# A minibinder against the helix and strand edge of HypA

The binder covers a surface of the hydrogenase maturation factor HypA formed by its N-terminal helix, the neighboring C-terminal strand, and the short strand and loop leading into that strand. The 72-residue design meets this surface with four strands and their adjoining loops. All structures and binding effects described here are computed, not measured.

Target sequence: MHELSLIEALIEELDNQSKSNEWGKILKVNLKVGAMRQVIPEVMVFAFQVATEGTFLDGAKLELDVVPIRWKCRTCGKEWSEEKATTGLCEECGSVDVELLNGMELEIESLEVEDINVTEN

Starting binder: QRRRTVKLDLLQLIAKEYRGMTLDELAARADTVELLMVYRRDGQLLGDLEVRIDGRVRFVRVEITADEITVQ

A model of the two together, with the target as the first chain:
Amino acid sequence: MHELSLIEALIEELDNQSKSNEWGKILKVNLKVGAMRQVIPEVMVFAFQVATEGTFLDGAKLELDVVPIRWKCRTCGKEWSEEKATTGLCEECGSVDVELLNGMELEIESLEVEDINVTEN
Amino acid sequence: QRRRTVKLDLLQLIAKEYRGMTLDELAARADTVELLMVYRRDGQLLGDLEVRIDGRVRFVRVEITADEITVQ
């Protein structure tokens, strides 16, 4: 399951970063995901909730920003957007010589964390 | 308690660990390497991979050229 693999990688990286930076509780994860990755947002959120129960991420909220697909035809120059994964065929000229401008993002756009230590001794 | 916003780029964090590695080098260390998608962007031919190393999952972006395939 593609969503489960993404959540697994996300949790692993959050664990590494949290330990490395000695963060307090992570409260919210904003994840930017390109639409070409074909994730189902509800499945991602559910998988995150299940996988984080009873862990250092217990109670953390996952929010997704799904980035629309944007193509550019290299033959005729037409640019267009898609909300669902497509084969990247230019409808203007029929070319398959296209460039994917957006749609493969996989980024932690931001985290909200609690800072338990306001000052250091 | 204080709350703060922290920005992280997951792909860039993973790339820092593996950047410049060839596909052959990556495959020698990995349990599995799966090609998810090949696409063109900024004049480059790119591939996104799912890689399993020591039971961990990593998502890696590579550039594909006539000579070699390297982690970006």
């Amino acid at each position: 399951m593609h969503e489960l693999s993404l959540i697994e990688a996300l949790i692993e990286e959050l664990d590494n970063q949290s330990k490395s930076n000695e963060w307090g509780k992570i409260l919210k994860v904003n994840l930017k995901v390109g639409a070409m990755r074909q994730v189902i947002p509800e499945v991602m959120v559910f998988a995150f909730q299940v996988a984080t129960e009873g862990t250092f991420l217990d109670g953390a909220k996952l929010e997704l920003d799904v980035v629309p697909i944007r193509w550019k035809c290299r033959t005729c120059g037409k640019e267009w957007s898609e909300e669902k994964a497509t084969t990247g065929l230019c409808e203007e000229c029929g070319s398959v010589d296209v460039e994917l401008l957006n749609g493969m993002e996989l980024e932690i756009e931001s985290l909200e964390v609690e800072d338990i230590n306001v000052t250091e001794n | 308690q204080r709350r703060r916003t922290v920005k992280l780029d997951l792909l860039q964090l993973i790339a820092k660990e593996y950047r410049g590695m060839t596909l052959d080098e990556l495959a020698a260390r990995a349990d599995t390497v799966e090609l998810l998608m090949v696409y063109r962007r900024d004049g480059q031919l790119l591939g996104d991979l799912e890689v399993r190393i020591d039971g961990r999952v990593r998502f890696v972006r590579v550039e594909i050229t006539a000579d070699e395939i390297t982690v970006q």

Mutations are always in the binder. Each mutant is compared with the parent sequence, meaning the best design up to that point.

## The first strand, its loop and the fourth strand

Computationally, the binder carrying Leu11 to His, in the loop after the first strand, binds better than the parent sequence. Leu11 rests on target Leu106, whereas His11 hydrogen-bonds to target Glu13, lies against Gln17 and Ile108, and takes over the backbone bond to Ile108 from binder Leu8. Binder Leu13 gains a backbone bond to target Leu106, suggesting that the loop has shifted register along the target strand. His11 is carried forward.

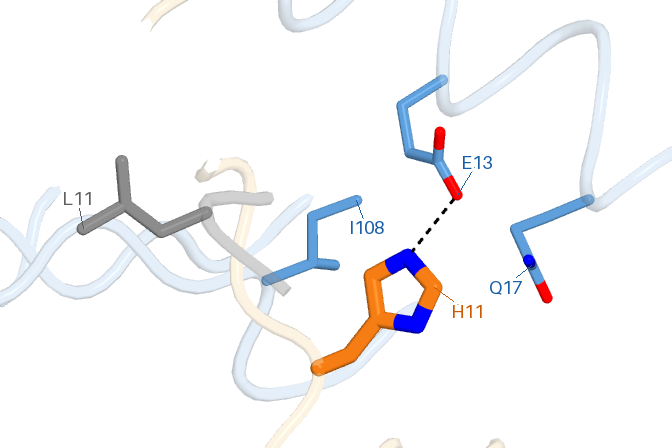
Leu11 to His near target Glu13, Gln17 and Ile108, with the old binder laid onto the new pose, the old side chain gray, the new one orange and target residues blue. Here and below, any dashes link polar atoms that lie close in one sampled model; the discussion ignores those that don't recur across predictions.

Arg61 to Val, in the fourth strand, is flagged as making little difference to predicted affinity. It removes a positive charge close to target Arg37, but valine finds no lasting contact of its own. The repulsion apparently costs little, and Arg61 stays.

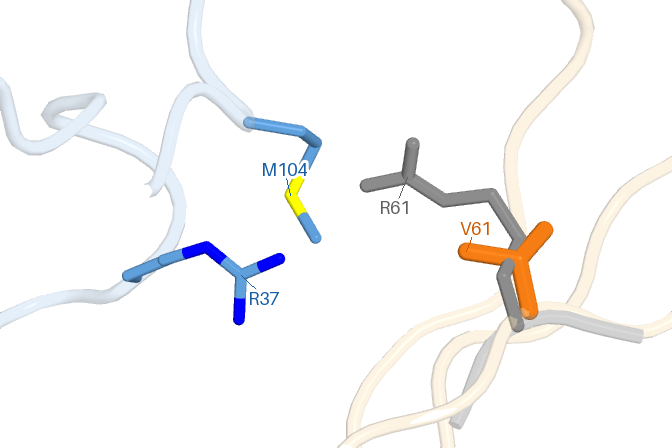
Arg61 to Val, with target Arg37 and Met104.

Carrying Thr5 to Asn in the first strand, the binder is predicted to bind less well than the parent sequence. Both side chains only graze the target around Leu111 and Glu112, so contacts do not explain the loss. Beta-branched threonine may simply suit a strand better, and it is retained.

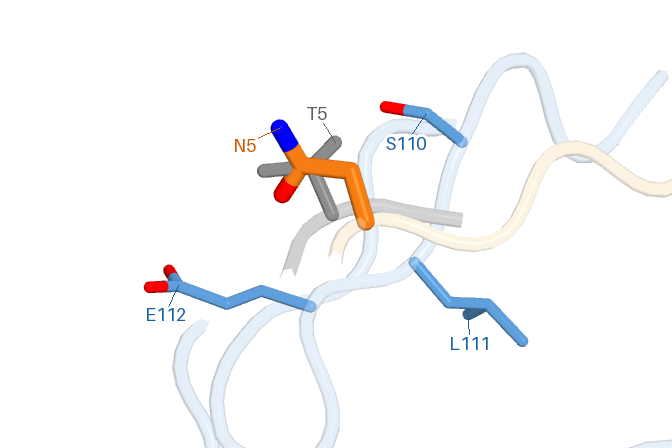
Thr5 to Asn, with target Ser110, Leu111 and Glu112.

## The second strand and its surroundings

The mutant combining Gln1 to Arg, Met37 to Phe and Arg41 to Glu computes as a weaker binder and is dropped. The N-terminal residue still only brushes target Glu114, and Phe37 covers target Met36 and Met104 as methionine does. Glu41, in the second strand, loses arginine's hydrogen bond to the backbone of target Leu101, a plausible but unisolated cause.

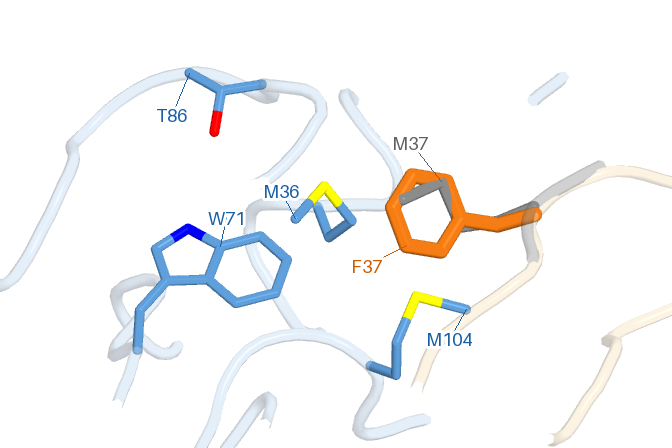
Met37 to Phe, with target Met36, Trp71, Thr86 and Met104.

Arg41 to Lys, with Arg58 to Glu and Arg61 to Met in the fourth strand, is flagged for a large predicted affinity loss. Lys41 preserves the bond to target Leu101, while Glu58 puts an acid where arginine lay near target Glu12. Despite some new contacts elsewhere, binder Asp48 loses its salt bridge to target Arg37. The altered charges may disturb how the sheet sits, but no single mutation can be blamed, and none is kept.

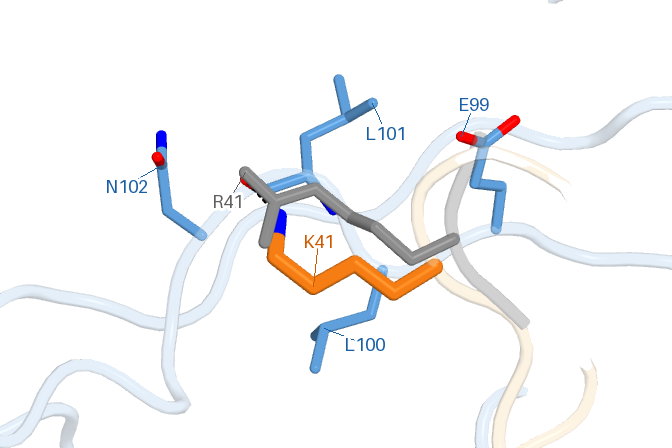
Arg41 to Lys, with target Glu99, Leu100, Leu101 and Asn102.

With Gln12 to Ser, Leu36 to Phe and Arg41 to Met, modelled binding improves. Leu36 scarcely reaches the target from the second strand, whereas the larger Phe36 ring lies against target His2, Arg37 and Met104. Met41 trades the bond to target Leu101 for nonpolar contact with Leu100, and in the loop Ser12 largely gives up glutamine's contact with target Glu107. The added packing may explain the gain, though the three share the credit and all enter the parent sequence.

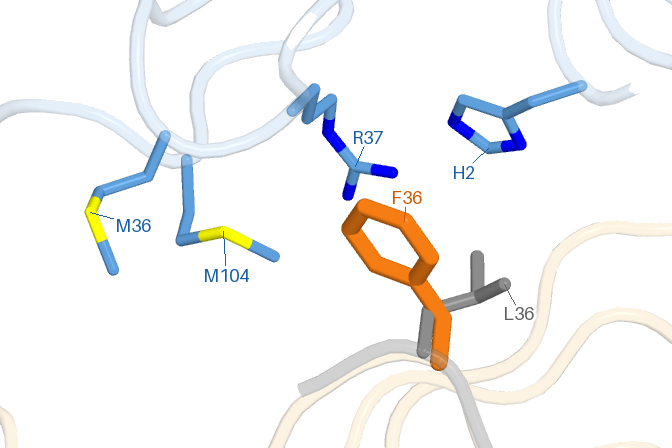
Leu36 to Phe, with target His2, Met36, Arg37 and Met104.

## The loops flanking the first strand

Computationally, the binder carrying Arg2 to Pro and Asp9 to Pro binds comparably to the parent sequence. Pro2 keeps the backbone hydrogen bond to target Asp115, and position 9 has no stable partner either way. These loop sites seem to tolerate proline's rigidity, but neither mutation is adopted.

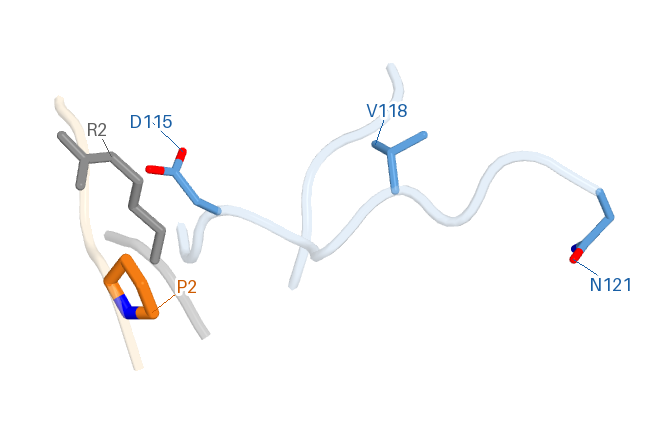
Arg2 to Pro, with target Asp115, Val118 and Asn121.

For Leu13 to Val, the prediction is a large loss of affinity. Leucine nestles among target Leu10, Glu13, Leu106 and Ile108 and makes a backbone bond to Leu106, while the shorter valine merely skims Glu13. Binder His11 also loses its hold on target Ile108, which suggests that Leu13 anchors this stretch of the loop. Leucine stays.

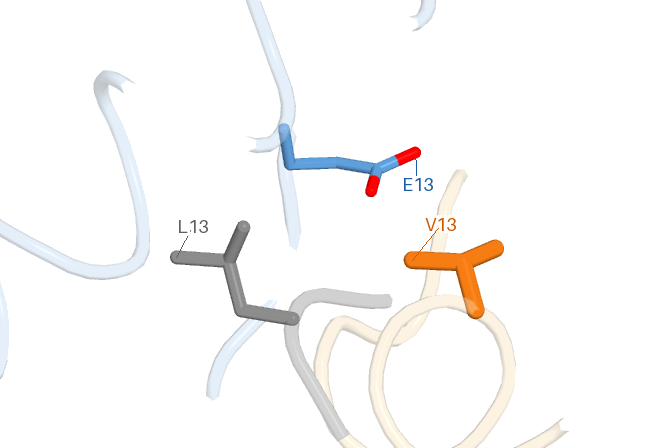
Leu13 to Val near target Glu13, with the old binder laid onto the new pose.

## The patch around target Arg37 and Met104

Carrying Tyr39 to Asp in the second strand, the binder is severely impaired in predicted binding. Tyrosine spans target Leu100 and Met104, but aspartate reaches only Leu100, and binder Phe36 comes away from target Arg37 and Met104. A short, charged side chain is probably a poor cover for this nonpolar patch, and Tyr39 is retained.

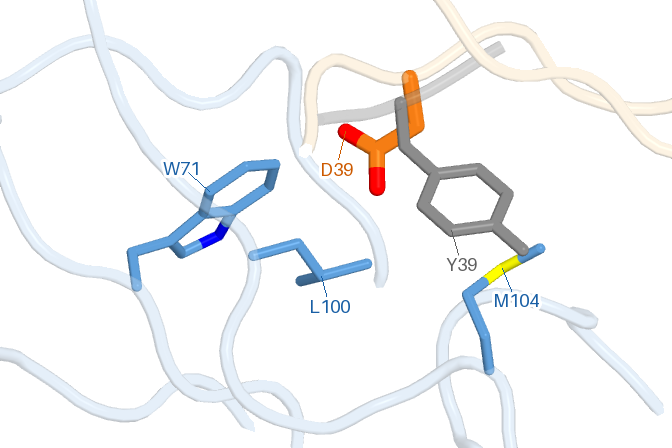
Tyr39 to Asp, with target Trp71, Leu100 and Met104.

The mutant with Phe36 to Leu, Arg40 to Gly and Asp48 to Gln is computed to bind less well than the parent sequence. Leu36 holds on to target His2 alone. Gly40 loses the backbone bond to target Leu100 and the contact with Arg74, and Gln48 reduces the salt bridge with target Arg37 to a hydrogen bond. Any of these could contribute, and all are discarded.

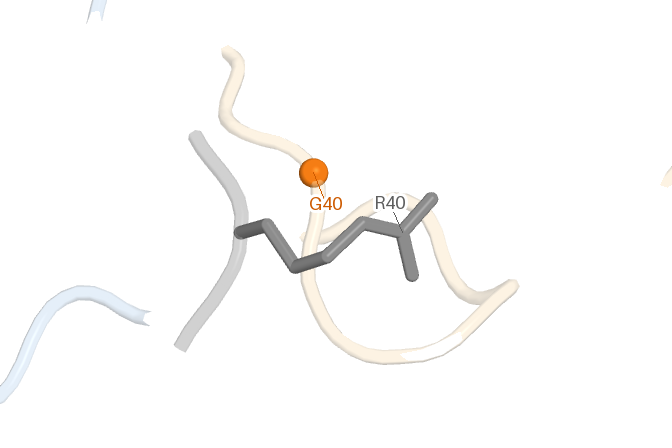
Arg40 to Gly, with the old binder laid onto the new pose and no target residue near enough to draw.

Leu10 to His with Asp48 to Glu is flagged for a predicted affinity gain. In the loop, His10 just reaches target Glu107, where leucine has no lasting contact. In the third strand, Glu48 keeps aspartate's salt bridge to target Arg37 and its contact with Met104. The longer acid might bridge more comfortably, but the contacts do not show which mutation helps. Both are carried forward.

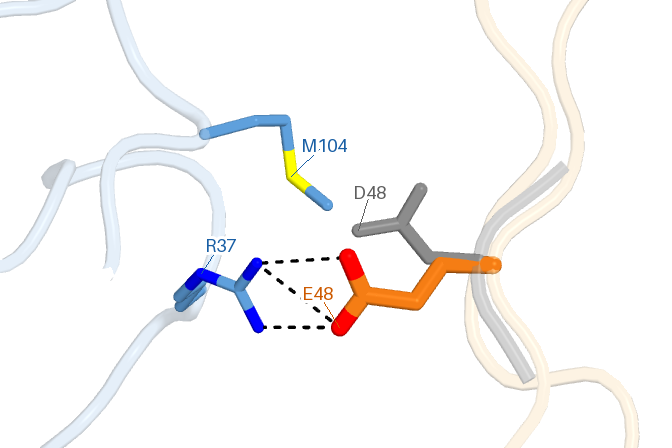
Asp48 to Glu, with target Arg37 and Met104.

## The strand edge and the adjoining sheet face

With Thr5 to Leu and His10 to Arg, modelled binding is essentially unchanged. Both positions remain at the fringe, position 5 near target Ser110 and Leu111 and position 10 near target Glu107. Leucine's apparent tolerance suggests that the loss with Asn5 reflects asparagine's poor fit to strands more than a need for beta-branching. The parent sequence stands.

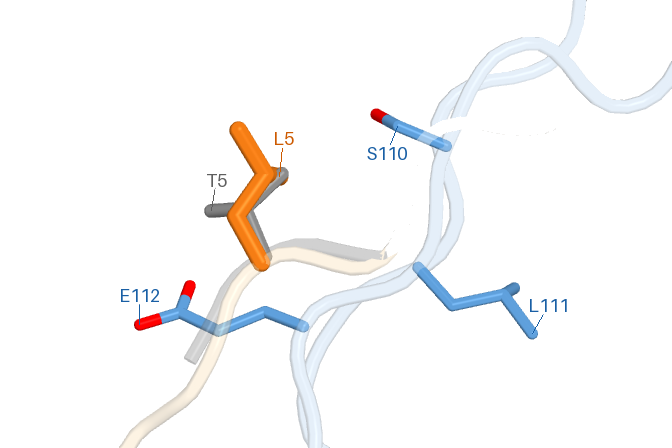
Thr5 to Leu, with target Ser110, Leu111 and Glu112.

Computationally, the Glu48 to Leu mutant binds less favorably than the parent sequence. Leucine still lies against target Met104 but cannot pair with Arg37, and binder Phe36 loses contact with target Met104. This single mutation suggests that nonpolar contact cannot replace the acid, which is kept.

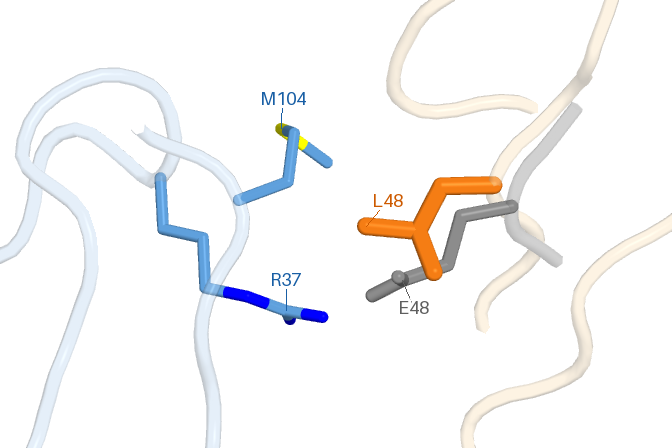
Glu48 to Leu, with target Arg37 and Met104.

For Leu13 to Pro with Met41 to Arg, a large drop in affinity is predicted. Proline touches target Ala9, Leu10 and Leu106, but misses Ile108 and, having no amide hydrogen, cannot donate a backbone bond. The backbone pairing with target Leu106 disappears, as does binder His11's bond to target Glu13. Arg41 contacts target Leu101 instead of Leu100. The Val13 result makes position 13 the likelier cause, and neither mutation is kept.

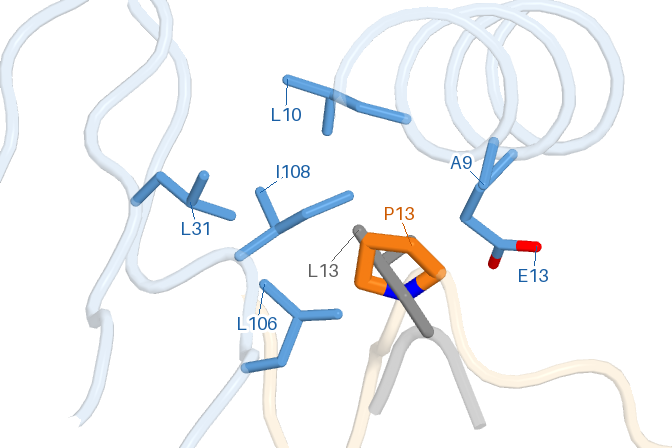
Leu13 to Pro, with target Ala9, Leu10, Glu13, Leu106 and Ile108.

Carrying Met37 to Ile and Phe59 to Met, the binder is expected to bind about as well as the parent sequence. Ile37 still covers target Met36 and Met104. In the fourth strand, Met59 keeps target Leu6 and Leu106 but gives up the ring's contacts with His2, Ser5 and Ala9, so the leucines may be the more important partners. The parent sequence is unchanged.

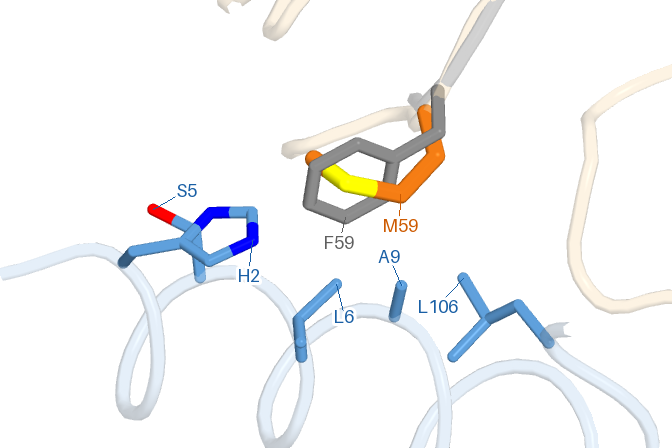
Phe59 to Met, with target His2, Ser5, Leu6, Ala9 and Leu106.

The mutant with Val6 to Ile, His10 to Arg and Ser12 to Leu computes as a weaker binder and is set aside. Ile6 reproduces valine's first-strand contacts with target Trp23, Val113 and the Leu111 backbone. Arg10 stays peripheral, and Leu12 presses on target Glu107, which serine hardly meets. No lost contact explains the result, though a greasy side chain beside that acid may be unfavorable.

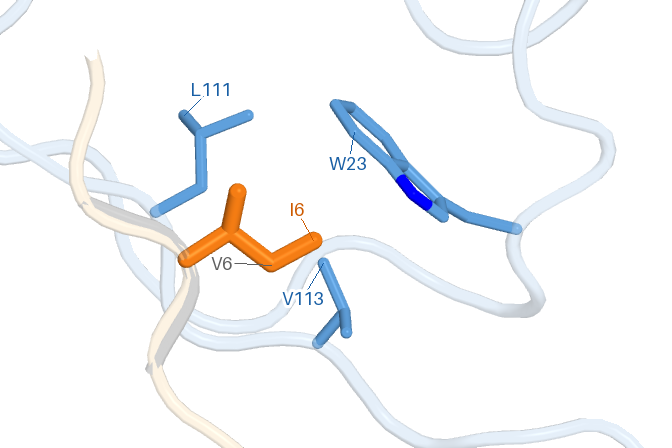
Val6 to Ile, with target Trp23, Leu111 and Val113.

His11 to Leu, Ser12 to Pro and Phe36 to Leu are together flagged for a predicted affinity loss. Leu11 keeps the backbone bond to target Ile108, so this register does not require histidine, but its side chain cannot hydrogen-bond to target Glu13. Pro12, like serine, makes little contact, and Leu36 again falls short of target Arg37 and Met104. The effects cannot be separated, and none of these mutations is kept.

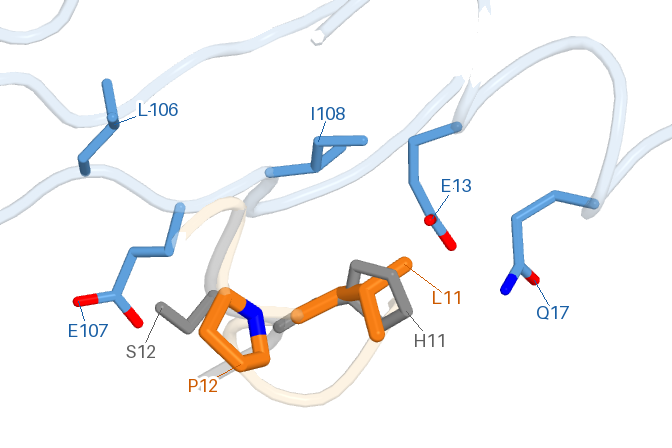
His11 to Leu and Ser12 to Pro, with target Glu13, Gln17, Leu106, Glu107 and Ile108.

With Met37 to Gln and Asp42 to Glu, predicted binding stays about level with the parent sequence. Gln37 preserves contact with target Met36 and Met104 and adds a hydrogen bond to the Met36 backbone. Just after the second strand, Glu42 keeps the backbone bond to target Glu99 without aspartate's close approach of like charges. These apparent benefits bring no clear gain and are not adopted.

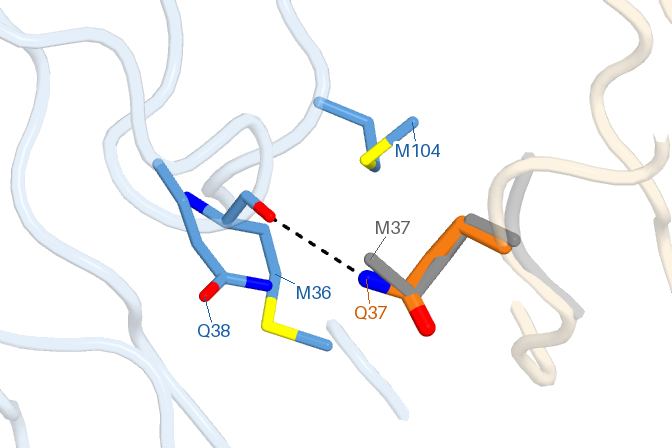
Met37 to Gln, with target Met36, Gln38 and Met104.

## The whole interface

The best design carries Leu10 to His, Leu11 to His, Gln12 to Ser, Leu36 to Phe, Arg41 to Met and Asp48 to Glu. It is predicted to bind far better than the starting binder, and its interface is modelled with confidence.

Final binder: QRRRTVKLDHHSLIAKEYRGMTLDELAARADTVELFMVYRMDGQLLGELEVRIDGRVRFVRVEITADEITVQ

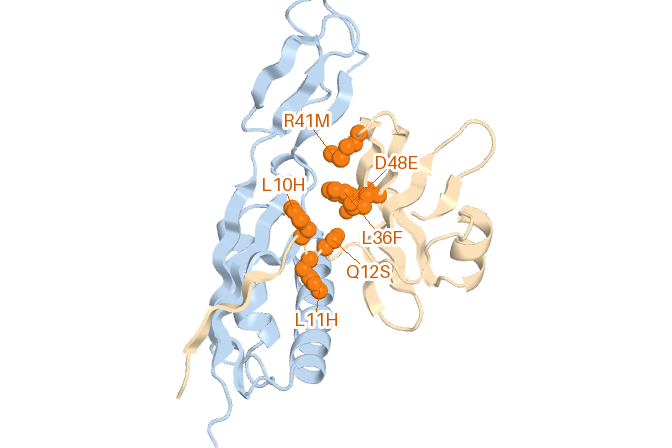
The final complex, with the target pale blue, the binder pale orange and side chains that differ from the start as orange spheres.

Along the target's C-terminal strand, the predictions favor backbone pairing that continues from the binder's first strand into its loop. They prefer leucine at binder position 13, reaching between the target's helix and strand, and histidine at 11, bonding to target Glu13. Around target Met104, they favor tyrosine at binder position 39 and an acid at 48 to pair with target Arg37. Binder Phe36, Met41 and a small Ser12 also appear favorable, though only in combined mutants. Binder positions 2, 9, 37, 42, 59 and 61 accept at least some substitutions.

The predictions disfavor shortening Leu13, placing a small acid at 39, making 48 nonpolar or putting asparagine at 5. With less certainty, they also argue against proline at 13, glycine at 40 and an acid at 58, where the final binder's arginine pairs with target Glu12.